Substitutions in a minibinder against a molybdopterin synthase sulfur carrier subunit

The starting design is a 75-residue minibinder that modelling cannot place reliably on its target, the molybdopterin synthase sulfur carrier subunit of Pirellula sp. SH-Sr6A. All structures and binding effects described here are computed, and none has been measured.

Target sequence: MRILLFGGAREAADATTVEVELQLPVTIAQIAESLGAQVPGLKSYLASSRFAVNHEIVDSQFLITPDLPNLEVALIPPVSGG

Starting design: MEIEVEERGGVRRYRIRAEVAPGVTATAEAEVDLRTGEISFHDVRFSDPAEPAYGERLIVKFNFAMREVERRLRQ

Modelled complex:
Amino acid sequence: MRILLFGGAREAADATTVEVELQLPVTIAQIAESLGAQVPGLKSYLASSRFAVNHEIVDSQFLITPDLPNLEVALIPPVSGG
Amino acid sequence: MEIEVEERGGVRRYRIRAEVAPGVTATAEAEVDLRTGEISFHDVRFSDPAEPAYGERLIVKFNFAMREVERRLRQ
């Protein structure tokens, strides 16, 4: 499973994507745990970031199944501002 | 989404216009610190009263649009 990275997460991982091997179905929480274990530099970003599945923000209990078409998983960094 | 890009010094500024819900348009300026990747939004406006989902959709749309802009600049 390929996880797209944006912003400072790219610097922390030294990559624009990270490949995580997981057997579906999986929750977002399980993906986050595997990603942080595989790329320790992302752990701080994982605590403050959200995941998007097919361009929609999801929570940690969201379940990814094999029947999702054109699966795109992204780690969306937090933003600051007024 | 419409996006305009300026870069001055260590900061890249984006001017953004996007539809975040049917009939609801958002405009904003975003600044990215090129040293840290930190993103900040300014002058966020919605054509209808704001809801939390509008901001979330704008953030997602912006990150994907920024990725596309960065890909073009590398070429």

Each trial modifies the best design so far, called the reference, and is compared with it. Residues belong to the binder unless assigned to the target.

Trial 1. Carrying G37L and I39Y in strand 4 and F64S and R67L in the helix, the binder is predicted to interact more weakly than the reference. Neither design has a dependable pose, so contacts cannot explain the difference. The starting design remains the reference.

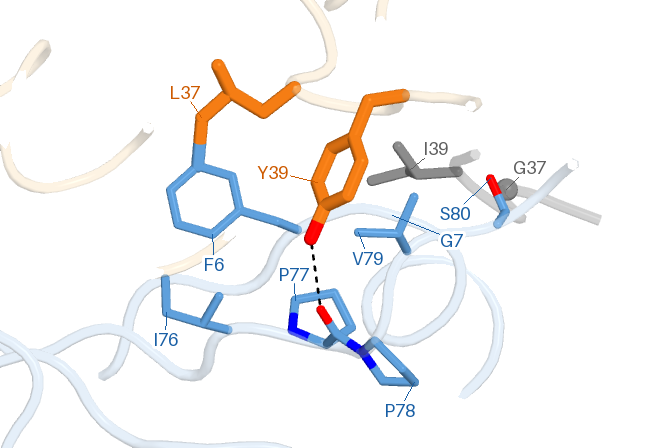
I39Y and G37L near target Phe6, Gly7 and Ile76 to Ser80, with old side chains gray, new ones orange and target residues blue. Throughout, dashed lines are the polar contacts of just the one model drawn; the text counts only contacts that most of the models share.

Trial 2. Under N63L, in the helix, interaction with the target is predicted to be favoured. The binder now takes up a defined position, with Leu63 against target Phe6, Ile76 and Pro77. This nonpolar patch probably suits leucine better than an amide, which must give up water to be buried. The variant becomes the reference.

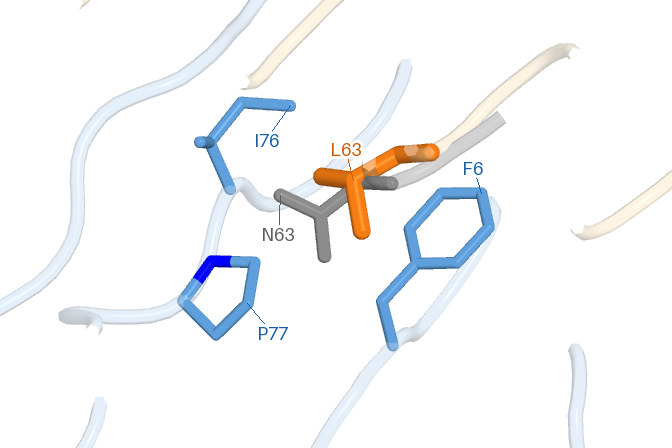
N63L with target Phe6, Ile76 and Pro77.

Trial 3. For V60A, in the helix, predicted binding is essentially unchanged. Val60 lies against target Ala52, His55 and Ile57, while the smaller Ala60 meets target His55 and Glu56. Phe64 now reaches target Ala52, and Arg57 forms a salt bridge with target Glu56, perhaps offsetting the lost bulk. Val60 is kept.

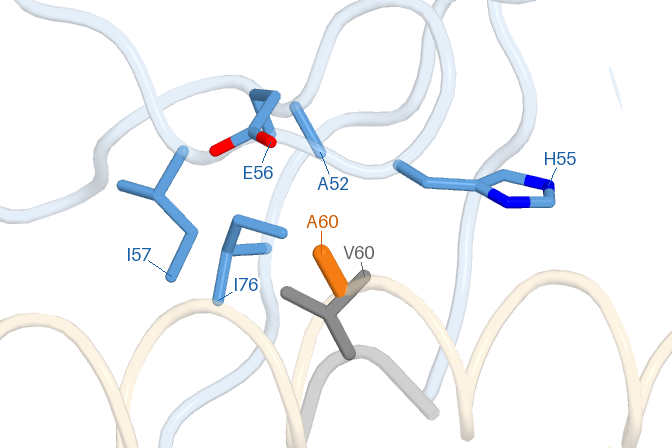
V60A with target Ala52, His55, Glu56, Ile57 and Ile76.

Trial 4. Modelling suggests that, upon L63H, the binder loses affinity. The leucine's contacts with target Phe6, Ile76 and Pro77 give way to an uncertain pose. Histidine is polar, like the original asparagine, which supports the inference that this site needs a hydrophobic side chain. Leu63 stays.

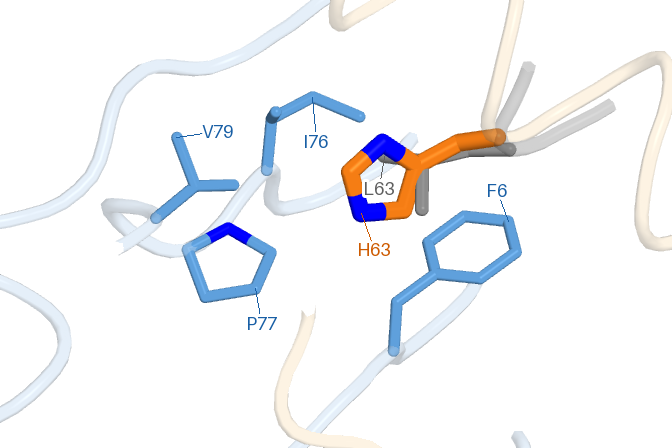
L63H with target Phe6, Ile76, Pro77 and Val79.

Trial 5. As a result of E56K, in the helix, predicted affinity is lost. Glu56 forms a salt bridge with target Arg50, whereas the lysine variant cannot be placed reliably. Repulsion between the two positive charges is a likely cause. The reference stands.

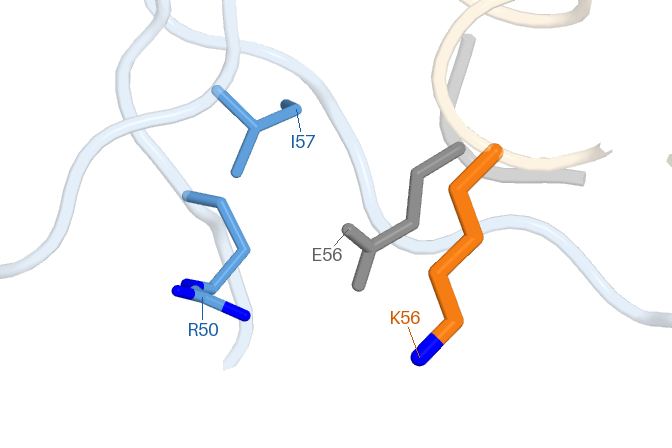
E56K with target Arg50 and Ile57.

Trial 6. Predicted binding, given F64A, drops sharply. The Phe64 ring rests against target Leu4, His55 and Ala74, and without it the pose becomes undefined. A methyl group presumably covers too little of this surface. Phe64 is retained.

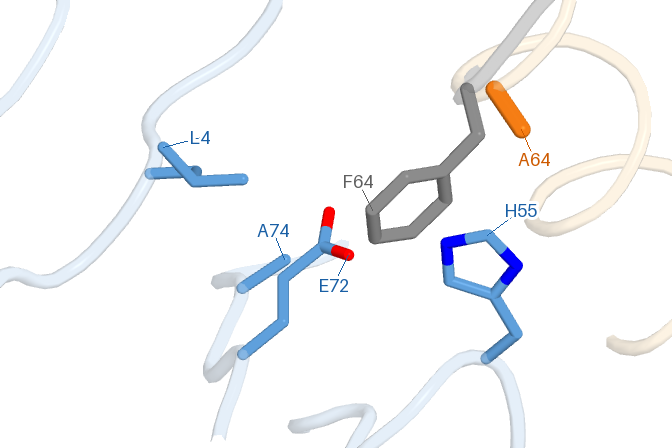
F64A with target Leu4, His55, Glu72 and Ala74.

Trial 7. Carrying E38I in strand 4 and E70L in the helix, the binder forms a weaker predicted interaction than the reference and has no settled pose. Glu38 has no persistent target contact, while Glu70 pairs with target Arg10. Losing that salt bridge may contribute, but the substitutions are not tested separately. Neither is kept.

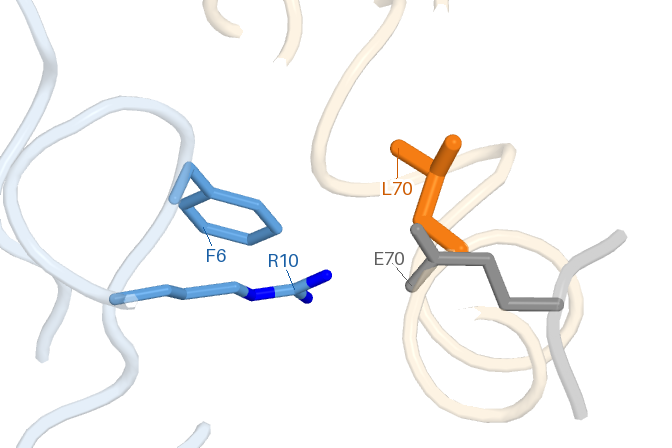
E70L with target Phe6 and Arg10.

Trial 8. Under G55R, in the helix, interaction is predicted to be strongly favoured. Gly55 makes no lasting contact, whereas Arg55 hydrogen-bonds to the backbone of target Val79 and Gly81. Val44 also gains packing and a backbone hydrogen bond with target Gly82, although Met66 draws back from target Phe6. The long arginine, with its several hydrogen-bond donors, probably secures the target's glycine-rich tail, which offers mostly backbone. This variant is the new reference.

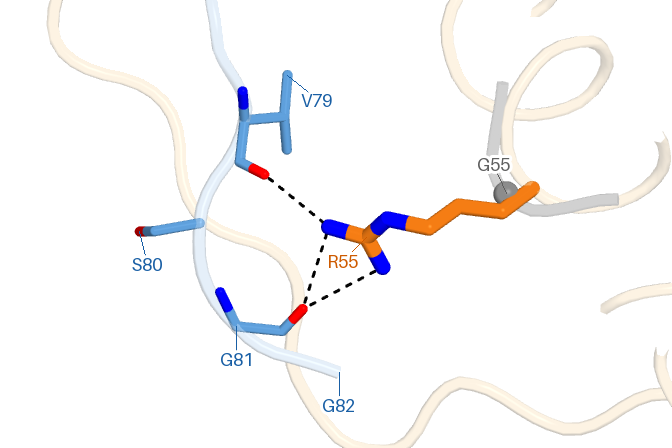
G55R with target Val79, Ser80, Gly81 and Gly82.

Trial 9. For R35K in a loop, I39R and S40G in strand 4, and R55K, predicted binding is greatly weakened and the pose uncertain. Arg35 and Ser40 only graze the target, but Ile39 lies against target Val79 and pairs its backbone with target Ser80. A charge at 39, a more flexible strand or the loss of the Arg55 guanidinium could each loosen the tail. All are discarded.

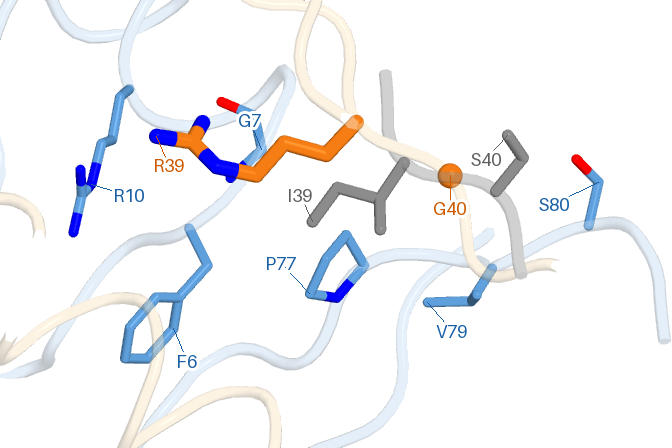
I39R and S40G, laid onto the earlier design's pose, with target Phe6, Gly7, Arg10, Pro77, Val79 and Ser80.

Trial 10. Modelling suggests that, upon L63I and M66I in the helix, the binder loses much of its affinity, along with a defined pose. Leu63 fits against target Phe6, Ile76 and Pro77, while Met66 only brushes target Phe6. Isoleucine branches close to the backbone and may suit the patch or the helix less well, though neither substitution is isolated. The reference is unchanged.

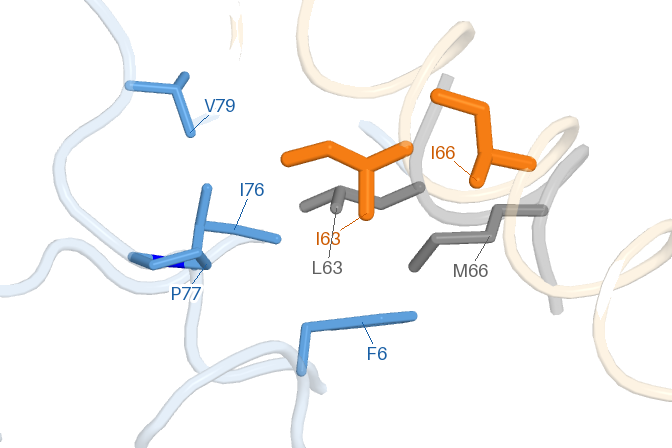
L63I and M66I with target Phe6, Ile76, Pro77 and Val79.

Trial 11. As a result of D43E in a loop and F64K, a great deal of predicted affinity is lost, and placement becomes unreliable. Asp43 has only a marginal contact with target Gly82. Replacing the ring that covers target Leu4, His55 and Ala74 with a charged chain is the likelier cause, given trial 6. Neither is adopted.

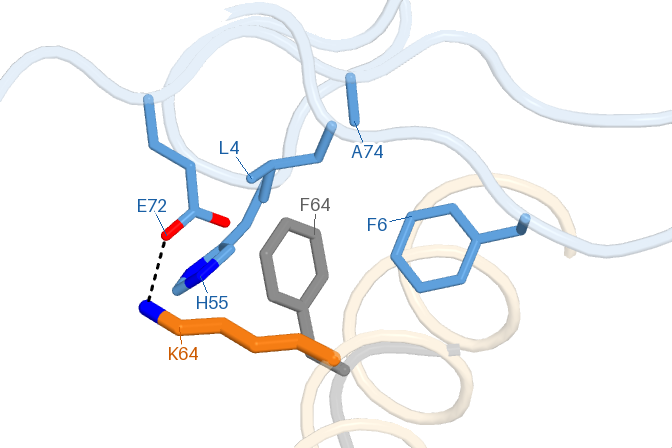
F64K with target Leu4, Phe6, His55, Glu72 and Ala74.

Trial 12. Predicted binding, given D43N, R55Y, E56D and L63I, drops steeply. Tyr55 only skims the tail, without the arginine's hydrogen bonds, and Asn43 and Val44 lose touch with target Gly82. Ile63 keeps target Phe6 and Pro77 but misses Ile76, and Phe64 leaves target Ala74. Asp56 preserves the salt bridge to target Arg50 and adds contact with target Ile57. The tail and the nonpolar patch both seem less well held, and the reference stands.

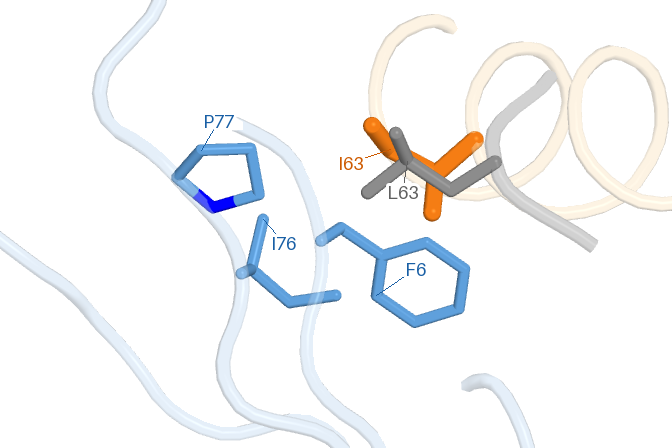
L63I with target Phe6, Ile76 and Pro77.

Trial 13. Carrying E56N and R74A, both in the helix, the binder forms a stronger predicted interaction than the reference. Asn56 replaces the salt bridge to target Arg50 with a hydrogen bond and lies against target Ile57, while Arg57 gains a salt bridge to target Glu56. Position 74 makes no steady contact in either form, and its share is unknown. A neutral acceptor appears sufficient opposite target Arg50. Both substitutions are carried forward.

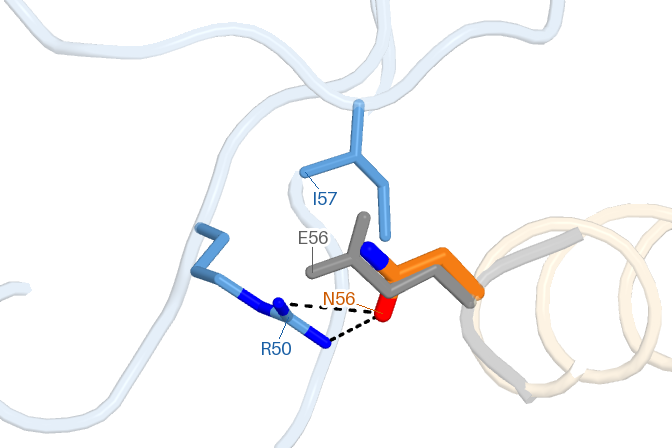
E56N with target Arg50 and Ile57.

Trial 14. Under I39F and N56H, interaction is predicted to be strongly disfavoured. Phe39 reaches target Pro77 as well as Val79, and Met66 meets target Phe6, but Ile39's backbone bond to target Ser80 disappears. So do the backbone bonds from Phe41 to target Ser80 and from Val44 to target Gly82. His56 still hydrogen-bonds to target Arg50 but leaves target Ile57. The larger ring at 39 may push the tail off the strand, although it is not tested alone. Neither is kept.

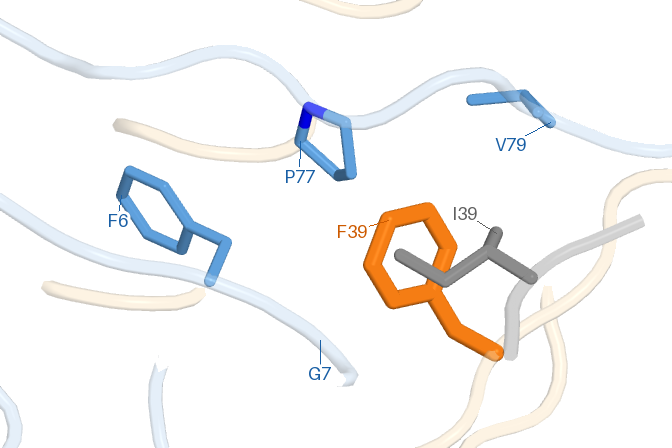
I39F with target Phe6, Gly7, Pro77 and Val79.

Trial 15. For G37R, in strand 4, predicted binding is greatly weakened. Gly37 lightly touches target Gly7 and Gly8. Arg37 lies against target Gly7 but brings its positive charge near target Arg10, and Val44 loses its hold on target Gly82. In this pose the arginine seems to meet repulsion without finding an acidic partner. The reference is retained.

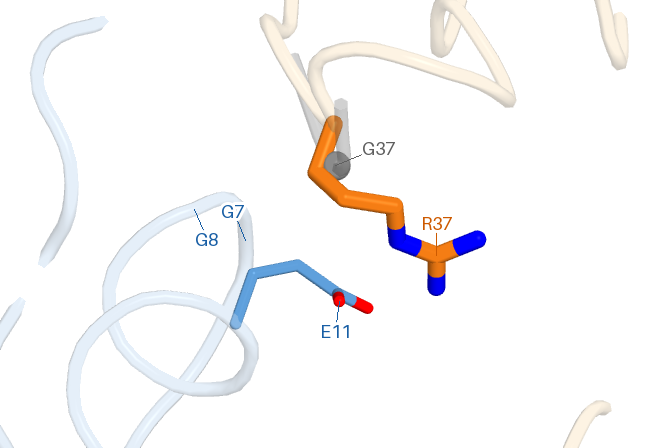
G37R with target Gly7, Gly8 and Glu11.

Trial 16. Modelling suggests that, upon G37R together with D43N, the binder gains affinity. Arg37 now lies along target Gly7, Gly8 and Glu11 and forms a salt bridge with that glutamate. Ile39 adds a hydrogen bond to target Ser80, while Asn43 only grazes target Gly82, to which Asp43 had a backbone bond. D43N alone separates this trial from the previous one. Removing a negative charge near the target's terminal carboxylate may help, but the contacts do not explain why Arg37 settles differently. The pair enters the reference.

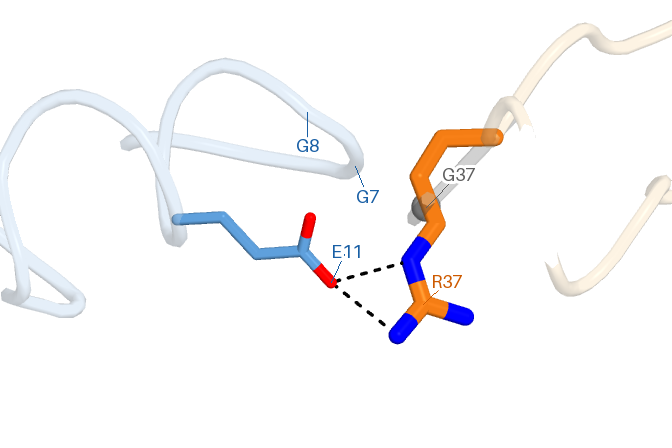
G37R with target Gly7, Gly8 and Glu11.

Trial 17. As a result of H42Q in strand 4 and F64I, predicted affinity is lost. Position 42 stays in slight contact with target Gly82. Phe64 spans target Leu4, Phe6, His55 and Glu72, of which Ile64 keeps only His55. Arg55 gains a hydrogen bond to the backbone of target Ser80, but this apparently cannot make up for the missing ring. Both substitutions are set aside.

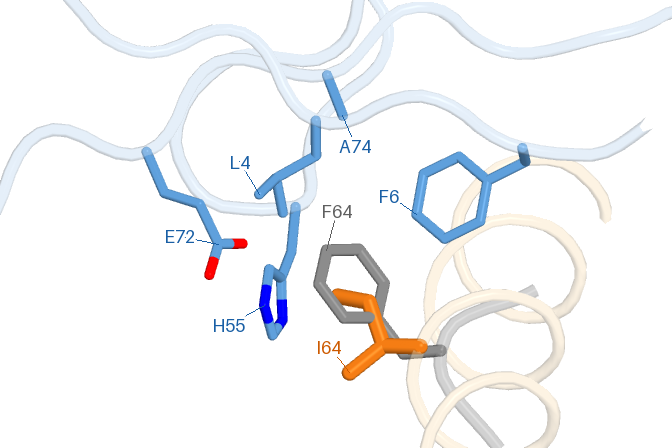
F64I with target Leu4, Phe6, His55, Glu72 and Ala74.

Trial 18. Predicted binding, given G9D and D48E in loops and A53I and M66E in the helix, rises. Glu66, replacing a methionine with no steady contact, takes over from Glu70 as the salt-bridge partner of target Arg10, which Arg37 now also approaches. Arg67 gains hydrogen bonds to the backbone of target Leu5 and Thr16. Ile53 just reaches target Glu56, and positions 9 and 48 make no lasting contact. The gain cannot be assigned to one substitution, and all four are carried forward.

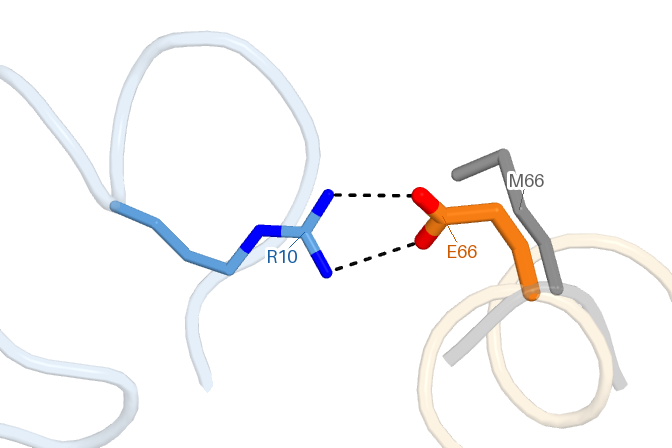
M66E with target Arg10.

Trial 19. Carrying E70I, the binder forms a predicted interaction that about matches the reference. Ile70 gives up the glutamate's slight contact with target Arg10. The Glu66 salt bridge and Arg67's contact with target Leu4 also go, but Arg37 no longer sits near target Arg10, so losses and relieved repulsion may cancel. Glu70 is kept.

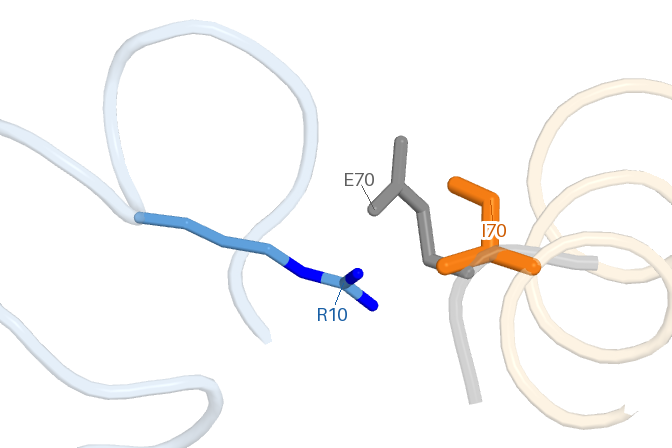
E70I with target Arg10.

The best design overall is that of trial 18, which has a well-defined modelled interface and is predicted to bind far better than the start. It carries G9D, G37R, D43N, D48E, A53I, G55R, E56N, N63L, M66E and R74A.

Final design: MEIEVEERDGVRRYRIRAEVAPGVTATAEAEVDLRTREISFHNVRFSEPAEPIYRNRLIVKFLFAEREVERRLAQ

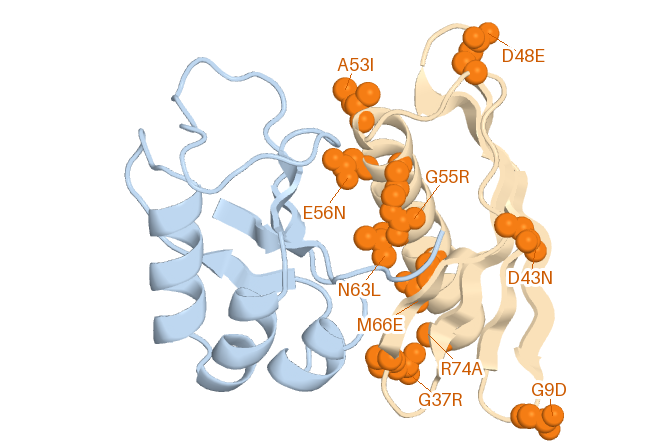
The final complex, with the target pale blue, the binder pale orange and side chains that differ from the start as orange spheres.

The predictions favour a binder that covers the target's nonpolar surface and holds its C-terminal tail. On the helix, they favour leucine at 63 against target Phe6, Ile76 and Pro77, and an aromatic ring at 64 across target Leu4, Phe6, His55 and Glu72. Arg67 adjoins these, packing against the target and bonding to its backbone, while position 60 tolerates valine or alanine. The tail is held by Arg55, by backbone bonds from Ile39, Phe41 and Asn43 to target Ser80 and Gly82, and by nonpolar contact from Ile39, Phe41 and Ile59 to target Val79.

Around this core, the predictions favour a small hydrogen-bond acceptor at 56 facing target Arg50, Arg57 facing target Glu56 and, less certainly, an acid near target Arg10. Arg37 facing target Glu11 is favoured only alongside Asn43. They disfavour polar residues at 63, loss of the ring at 64 and a positive charge at 56. On the evidence of combined substitutions only, they also disfavour isoleucine at 63, a bulky or charged residue at 39 and replacement of Arg55.